The target is a fibroblast growth factor from Malacalcyonacea.

Target sequence: MSTPLPKSKRKRKPPSHRQNILKVHNFSHNALKLNTPTNSRKYVLWSRNGHVYLQANKNLTPGTNRTRGPRAMFVGEMMATGIVRLRNTATNRYLAINQRGRLLLQRKANDDCLFREGIGEQSFNTYASYKYYKTQKFDIFIAVKYGGDIKSPVSTGIGQKAIMFNTLRT

Starting minibinder sequence: EDYYVRLLEIALRLQGFSEEEIERAKKVLRELRRKGIYDEDEIERIAKKYFPGVEEDDIEMIANVLWKIQRIVGEREAARQ

Predicted starting complex, target first:
């Protein structure tokens, strides 16, 4: 007969230890020389998977909304062919993926803010971190789950609906 | 167990998941194969059933490994046509 564990030791199994190490692309140092955009465009970004607009929440986090409001407006700044920064006009903050693979909004326009804008099949766009990748050179993407929640970039991959956006110029 | 169950086991063990978590993920994989489920959102929905109270980031990781395996299954079945 065994004694029950104390309540503090009956917690649910801790989350499994995952690899959080992202690699840095060699060309990221050259991106630091991209200080002035060559062009800019106004966008809204509509997630095909979530049927929602990407936006900046009032608490300055990335989020989504079913309606297109002023917090859904981004200026896409072209830093080089296929390389963009996405500045939210309501908050003047940039979308970024940091070294831990988290999507965030930040004031500093550093190379965490650089995205490779891809054109996928059926003319939707993808946004991969320019700087960071996973083991074996797998990219990480801005993504939205079905139902509208932001998906962790480290759990994304080519072929997922979650990484697909219609970029709508306004 | 078959090749895909072993692949799941190896991938999750490399990411630091416990043996209990791996066994639950095997149950998810068996349901996905039985029902012919390949969609990443449906895979996550089913994974949540087997991992009550687990943090969303961990469920997303498990579901992503399952999704990758299901893509391999789908590609190999298409190639056998």
């Amino acid at each position: 007969m065994s004694t029950p564990l104390p309540k503090s030791k009956r917690k649910r199994k801790p989350p499994s230890h995952r690899q959080n190490i992202l690699k840095v692309h060699n060309f990221s140092h050259n991106a630091l020389k991209l200080n002035t955009p060559t062009n800019s465009r106004k966008y809204v970004l509509w997630s095909r998977n979530g049927h929602v607009y990407l936006q900046a929440n009032k608490n300055l986090t990335p989020g989504t909304n079913r309606t297109r409001g002023p917090r859904a407006m981004f200026v896409g700044e072209m830093m080089a062919t296929g390389i963009v920064r996405l500045r939210n006009t309501a908050t003047n903050r940039y979308l970024a993926i940091n070294q831990r693979g988290r999507l965030l909004l930040q004031r500093k326009a550093n190379d965490d803010c650089l995205f490779r804008e891809g054109i996928g099949e059926q003319s939707f766009n993808t946004y991969a971190s320019y700087k960071y990748y996973k083991t074996q050179k797998f990219d990480i993407f801005i993504a939205v789950k079905y139902g509208g929640d932001i998906k962790s970039p480290v759990s994304t991959g080519i072929g997922q609906k979650a990484i697909m956006f219609n970029t709508l110029r306004t | 167990e078959d090749y895909y169950v072993r692949l799941l086991e190896i991938a999750l063990r490399l990411q630091g998941f416990s043996e209990e978590e791996i066994e639950r993920a095997k149950k998810v994989l068996r349901e996905l194969r039985r029902k012919g489920i390949y969609d990443e959102d449906e895979i996550e929905r089913i994974a949540k059933k087997y991992f009550p109270g687990v943090e969303e980031d961990d469920i997303e990781m498990i579901a992503n490994v399952l999704w990758k395996i299901q893509r391999i299954v789908g590609e190999r079945e298409a190639a056998r046509q």

All structures and binding changes described here are computed predictions, not laboratory measurements.

## Trial 1: Asp39Pro

Asp39Pro is predicted to weaken binding greatly relative to the starting design, which remains the running best. The binder's Asp39 sits in a loop just before helix 3 and forms a salt bridge with target Lys161. With proline, the binder cannot be placed reliably. Proline both removes the charge and restricts the backbone, so either effect could be responsible.

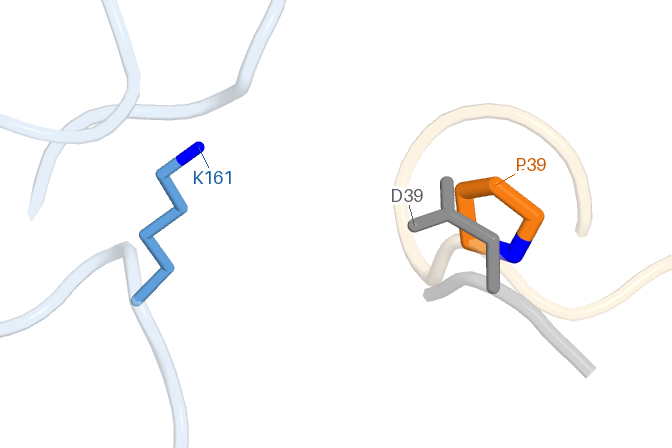
Asp39Pro beside target Lys161, with the old side chain gray, the new one orange and the target blue. The close-ups each come from a single predicted structure, whose polar contacts are dashed; only those that persist from model to model count as bonds in the text.

## Trial 2: Gly16Leu

The calculation disfavors Gly16Leu, and it is dropped. This loop glycine only grazes target His17, whereas leucine rests against target Arg18, and binder Glu55 gains a salt bridge to target Lys13. These added contacts do not explain the result. Perhaps the loop needs a backbone shape that glycine adopts more easily.

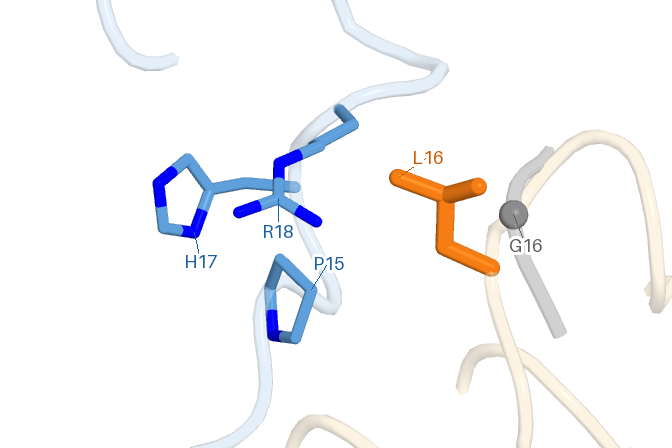
Gly16Leu with target Pro15, His17 and Arg18.

## Trial 3: Glu56Arg

Glu56Arg is expected to reduce affinity sharply and is not kept. From helix 4, Glu56 pairs with target Lys145, although it also lies near the target's negative Asp149. The arginine variant has no dependable bound structure. A likely reading is that attraction to the lysine matters more than repulsion from the aspartate.

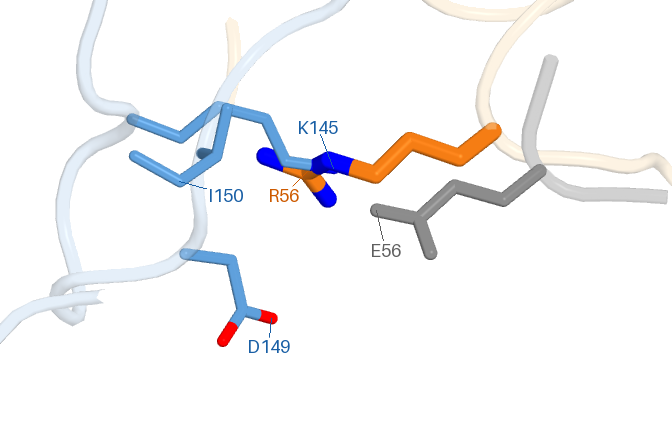
Glu56Arg overlaid on the earlier design's pose, with target Lys145, Asp149 and Ile150.

## Trial 4: Asn64Phe

Asn64Phe is predicted to strengthen binding and gives a new running best. Asn64, in helix 4, touches target Ser155 and hydrogen-bonds to Gln160. Phenylalanine gives up that bond but lies across target Ser155, Thr156, Gly157 and Gln160, and covering more of this loop plausibly repays the loss.

Nearby, binder Met61 moves from target Arg18 to Val154, binder Glu60 gains contact with target Lys151, and binder Lys68 no longer sits near the like charge of target Lys134.

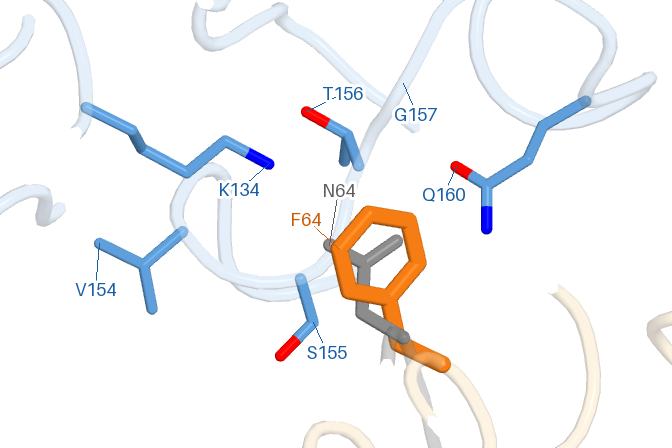
Asn64Phe among target Ser155, Thr156, Gly157 and Gln160.

## Trial 5: Glu40Asp

Glu40Asp is computed to be favorable and joins Phe64 in the running best. At the start of helix 3, Glu40 lies against target Gln160 and Lys161 and hydrogen-bonds to the backbone of Lys161 and Ala162. The shorter aspartate keeps the Gln160 contact and trades the rest for a salt bridge with target Lys151.

That pairing may be what helps, since other contacts are lost: binder Phe64 leaves target Gly157 and Gln160, and binder Arg71 loses its hydrogen bond to the backbone of target Ile158.

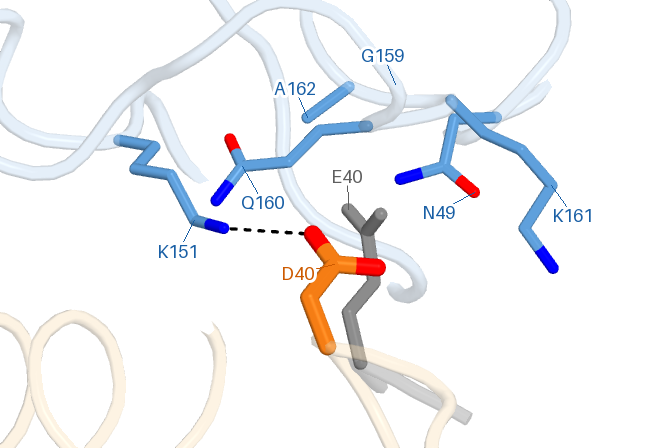
Glu40Asp with target Lys151, Gln160, Lys161 and Ala162.

## Trial 6: Glu44Gln

Glu44Gln is expected to hurt badly, so the glutamate stays. Glu44, in helix 3, lies along target Lys145 and forms a salt bridge with it. Glutamine instead hydrogen-bonds to target Lys151, and the bridge from binder Asp39 to target Lys161 also disappears. Because the two side chains are nearly the same size, the result points to charge as the important property.

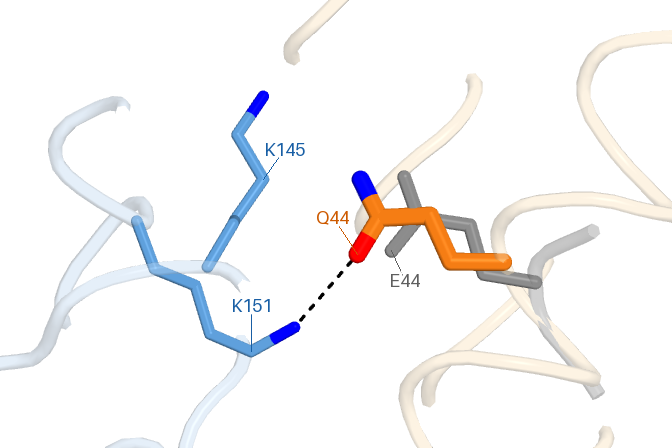
Glu44Gln with target Lys145 and Lys151.

## Trial 7: Trp67Gln

Trp67Gln is strongly disfavored by the calculation and is discarded. Trp67, in helix 4, covers target Gly157, Gly159 and Gln160. Glycines leave the backbone exposed, offering a surface that suits a broad, flat ring. The smaller, polar glutamine probably cannot supply that cover, though its complex is too uncertain to inspect.

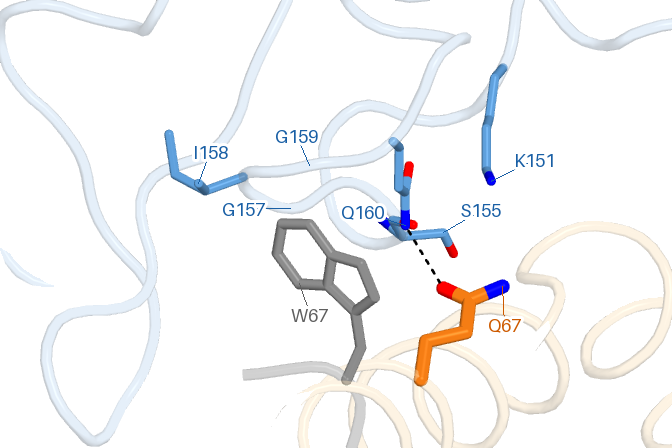
Trp67Gln beside target Gly157, Ile158, Gly159 and Gln160.

## Trial 8: Asp58Glu

Asp58Glu leaves predicted binding about the same, and the running best keeps aspartate. Asp58, in helix 4, both presses against target Arg18 and forms a salt bridge with it. Glutamate retains only the bridge, which suggests that the exact fit matters little here.

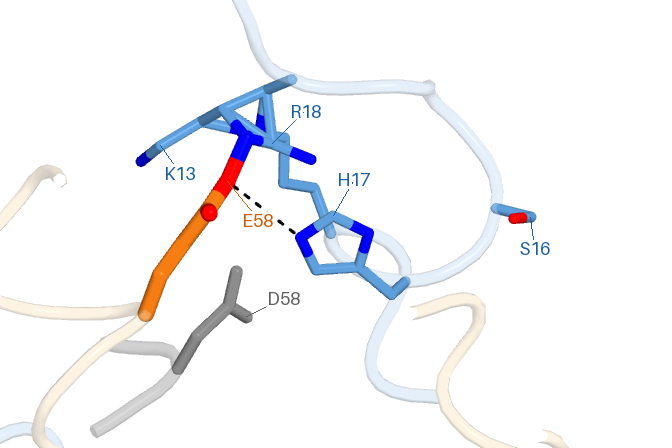
Asp58Glu with target Lys13, Ser16, His17 and Arg18.

## Trial 9: Asp57Arg

Asp57Arg is computed to be roughly neutral and is not adopted. Asp57, in helix 4, pairs with target Arg102 in the starting design, but in the running best it only brushes target Lys13 and Ser152. Arginine hydrogen-bonds to the backbone of target Arg100 and lies against Arg102 despite their like charges. The binder shifts, and its Phe17 and Glu21 lose their contacts with target Arg18. Gains and losses may cancel.

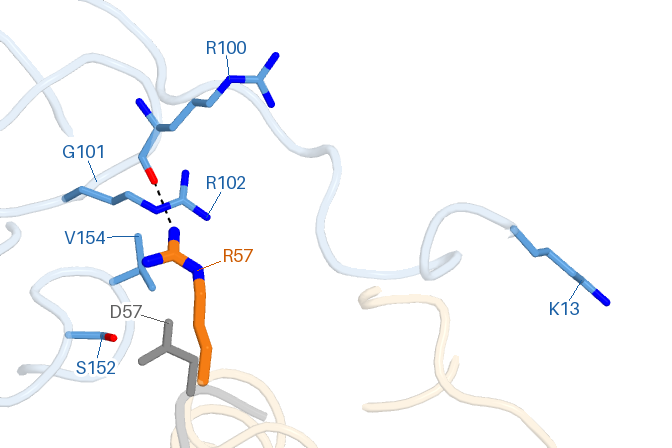
Asp57Arg with target Lys13, Arg100, Arg102 and Ser152.

## Trial 10: Glu56Leu

Lower affinity is expected for Glu56Leu, so the running best stands. Leucine removes the repulsion from target Asp149 but also the salt bridge to Lys145, which it scarcely reaches. Binder Asp39 loses its bridge too, and binder Glu60 and Met61 lose hydrogen bonds to target Ser152 and Ser155, respectively. With a neutral residue unfavorable and a positive one strongly so, position 56 appears to need its negative charge.

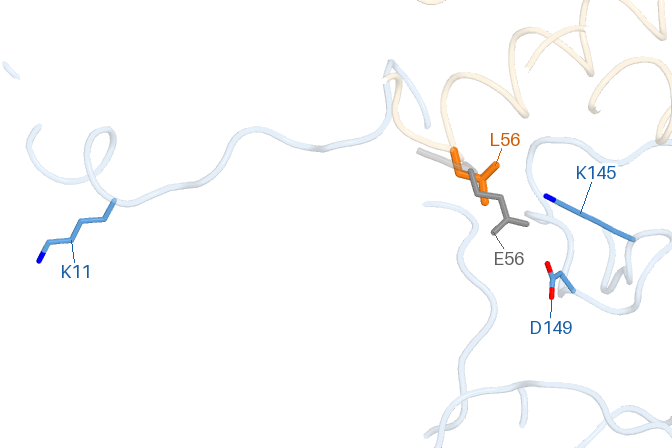
Glu56Leu with target Lys11, Lys145 and Asp149.

## Trial 11: Asp39Asn + Asp40Gly + Met61Asp

Together, Asp39Asn + Asp40Gly + Met61Asp are predicted to weaken binding greatly, and none is kept. The first two remove the charges that pair with target Lys161 and Lys151. The third puts a charge in helix 4 where methionine rests on target Val154 and makes a backbone hydrogen bond to Ser155. Each could be costly, but no trustworthy complex emerges and their effects cannot be separated.

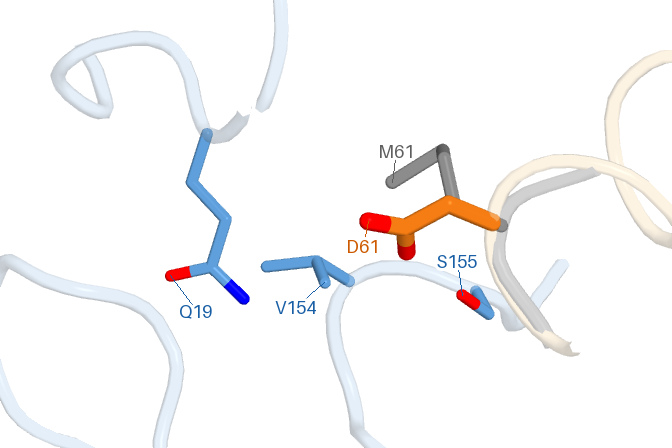
Met61Asp overlaid on the earlier design's pose, with target Gln19, Val154 and Ser155.

## Trial 12: Arg45Met + Asp57Glu + Gly74Ala

The calculation favors Arg45Met + Asp57Glu + Gly74Ala, and all three enter the running best. Where Asp57 makes only glancing contact, the longer Glu57 reaches target Arg102 to form a salt bridge. Meanwhile, binder Glu21 loses its bridge to target Arg18.

Positions 45 (helix 3) and 74 (helix 4) have no lasting target contact before or after. Even so, removing Arg45 could suit a positively charged target surface, and alanine generally stabilizes a helix better than glycine. The gain cannot be assigned to any one replacement.

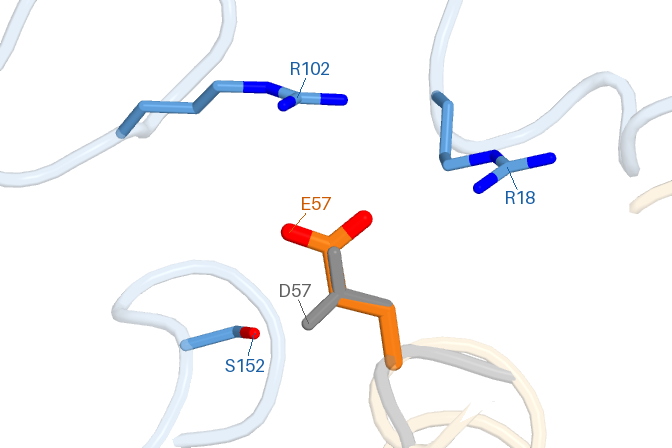
Asp57Glu, with the old binder overlaid on the new pose, near target Arg18, Arg102 and Ser152.

## Trial 13: Tyr4Phe

Tyr4Phe is expected to make little difference to affinity and is not carried forward. The replacement removes a hydroxyl group in helix 1, where neither ring steadily touches the target.

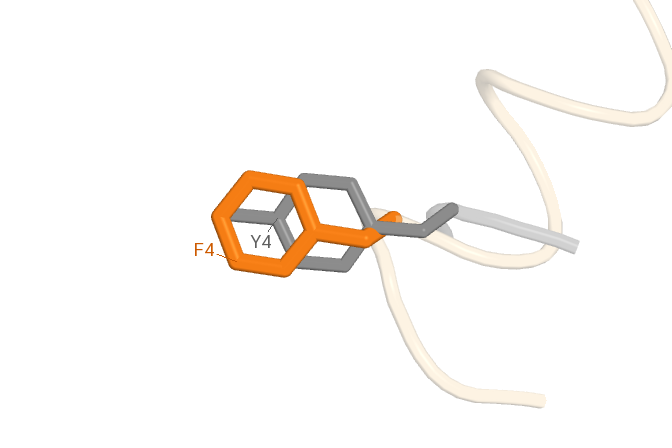
Tyr4Phe, with no target residue close enough to draw.

## Trial 14: Arg80Gln

With Arg80Gln, predicted binding is essentially unchanged, and the running best keeps arginine. Neither side chain engages the target from this end of helix 4. Removing a positive charge from the binder is evidently not always enough to help.

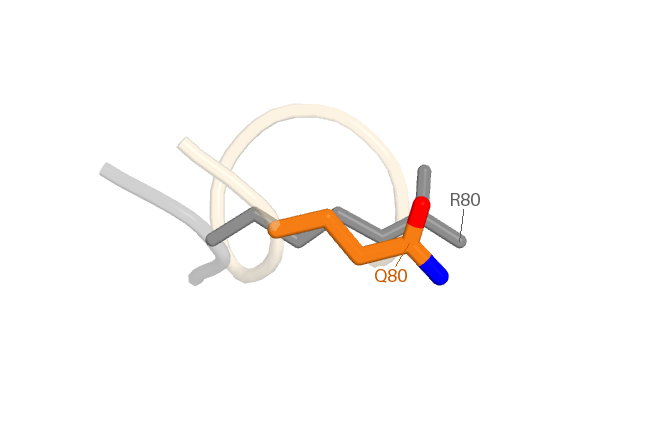
Arg80Gln, with no target residue near enough to show.

## Trial 15: Gly53Ala + Glu57Arg + Glu60Leu

Gly53Ala + Glu57Arg + Glu60Leu is computed to be highly unfavorable and is rejected. Loop position 53 loses only a faint contact with target Arg10. Arg57 gives up the bridge to target Arg102 and lies against Val154 and the like-charged Arg100. In helix 4, Glu60 bridges to target Lys145, touches Lys151 and hydrogen-bonds to Ser152, whereas leucine merely rests on Ser152, Val154 and Ser155.

The binder also shifts. Its Asp39 loses target Lys161, and its Asp41 trades contacts with target Asn49 and Tyr146 for ones with Lys145 and Lys151. Since arginine at 57 is tolerated in trial 9, Glu60Leu is the leading suspect, but that comparison is against aspartate, and Leu60 is never tested alone.

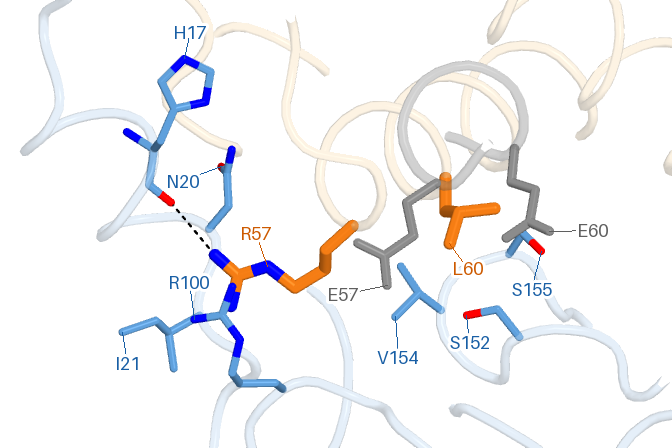
Glu60Leu and Glu57Arg with target Arg100, Ser152, Val154 and Ser155.

## The overall best design

The best design comes from trial 12 and carries Glu40Asp + Arg45Met + Asp57Glu + Asn64Phe + Gly74Ala. It is predicted to bind far better than the starting design, and its interface is modelled with confidence.

Final sequence: EDYYVRLLEIALRLQGFSEEEIERAKKVLRELRRKGIYDDDEIEMIAKKYFPGVEEEDIEMIAFVLWKIQRIVAEREAARQ

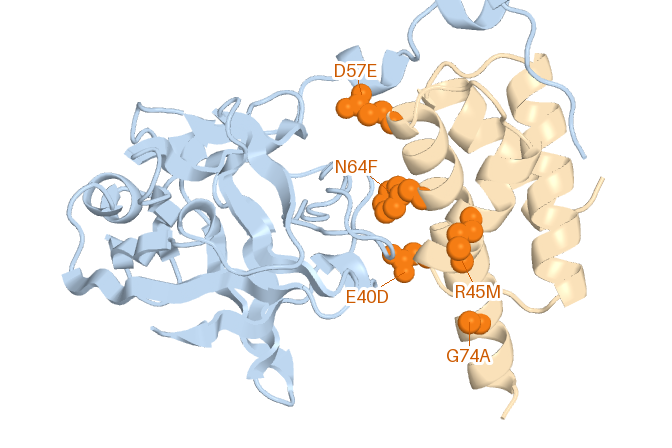
The whole final complex, with the target pale blue, the binder pale orange and the side chains that differ from the start as orange spheres.

## What this target wants from a binder

The predictions favor acidic side chains facing the target's lysines. Binder Asp39 meets target Lys161, the short Asp40 meets Lys151, and binder Glu44, Glu56 and Glu60 gather around target Lys145. Glutamate at binder position 57 adds a bridge to target Arg102, though its individual benefit is unproven.

They also favor large aromatic rings over the target loop from Ser155 to Gln160, supplied by binder Phe64 and Trp67, with the nonpolar Met61 alongside on target Val154. Binder positions 4, 58 and 80 tolerate the replacements tried there.

The calculations argue against neutralizing or reversing the acids that face the lysines, even with a substitute as similar as glutamine. They likewise disfavor proline at binder position 39, a smaller polar residue in place of Trp67, and a bulky one in place of Gly16, even though that last replacement adds contacts.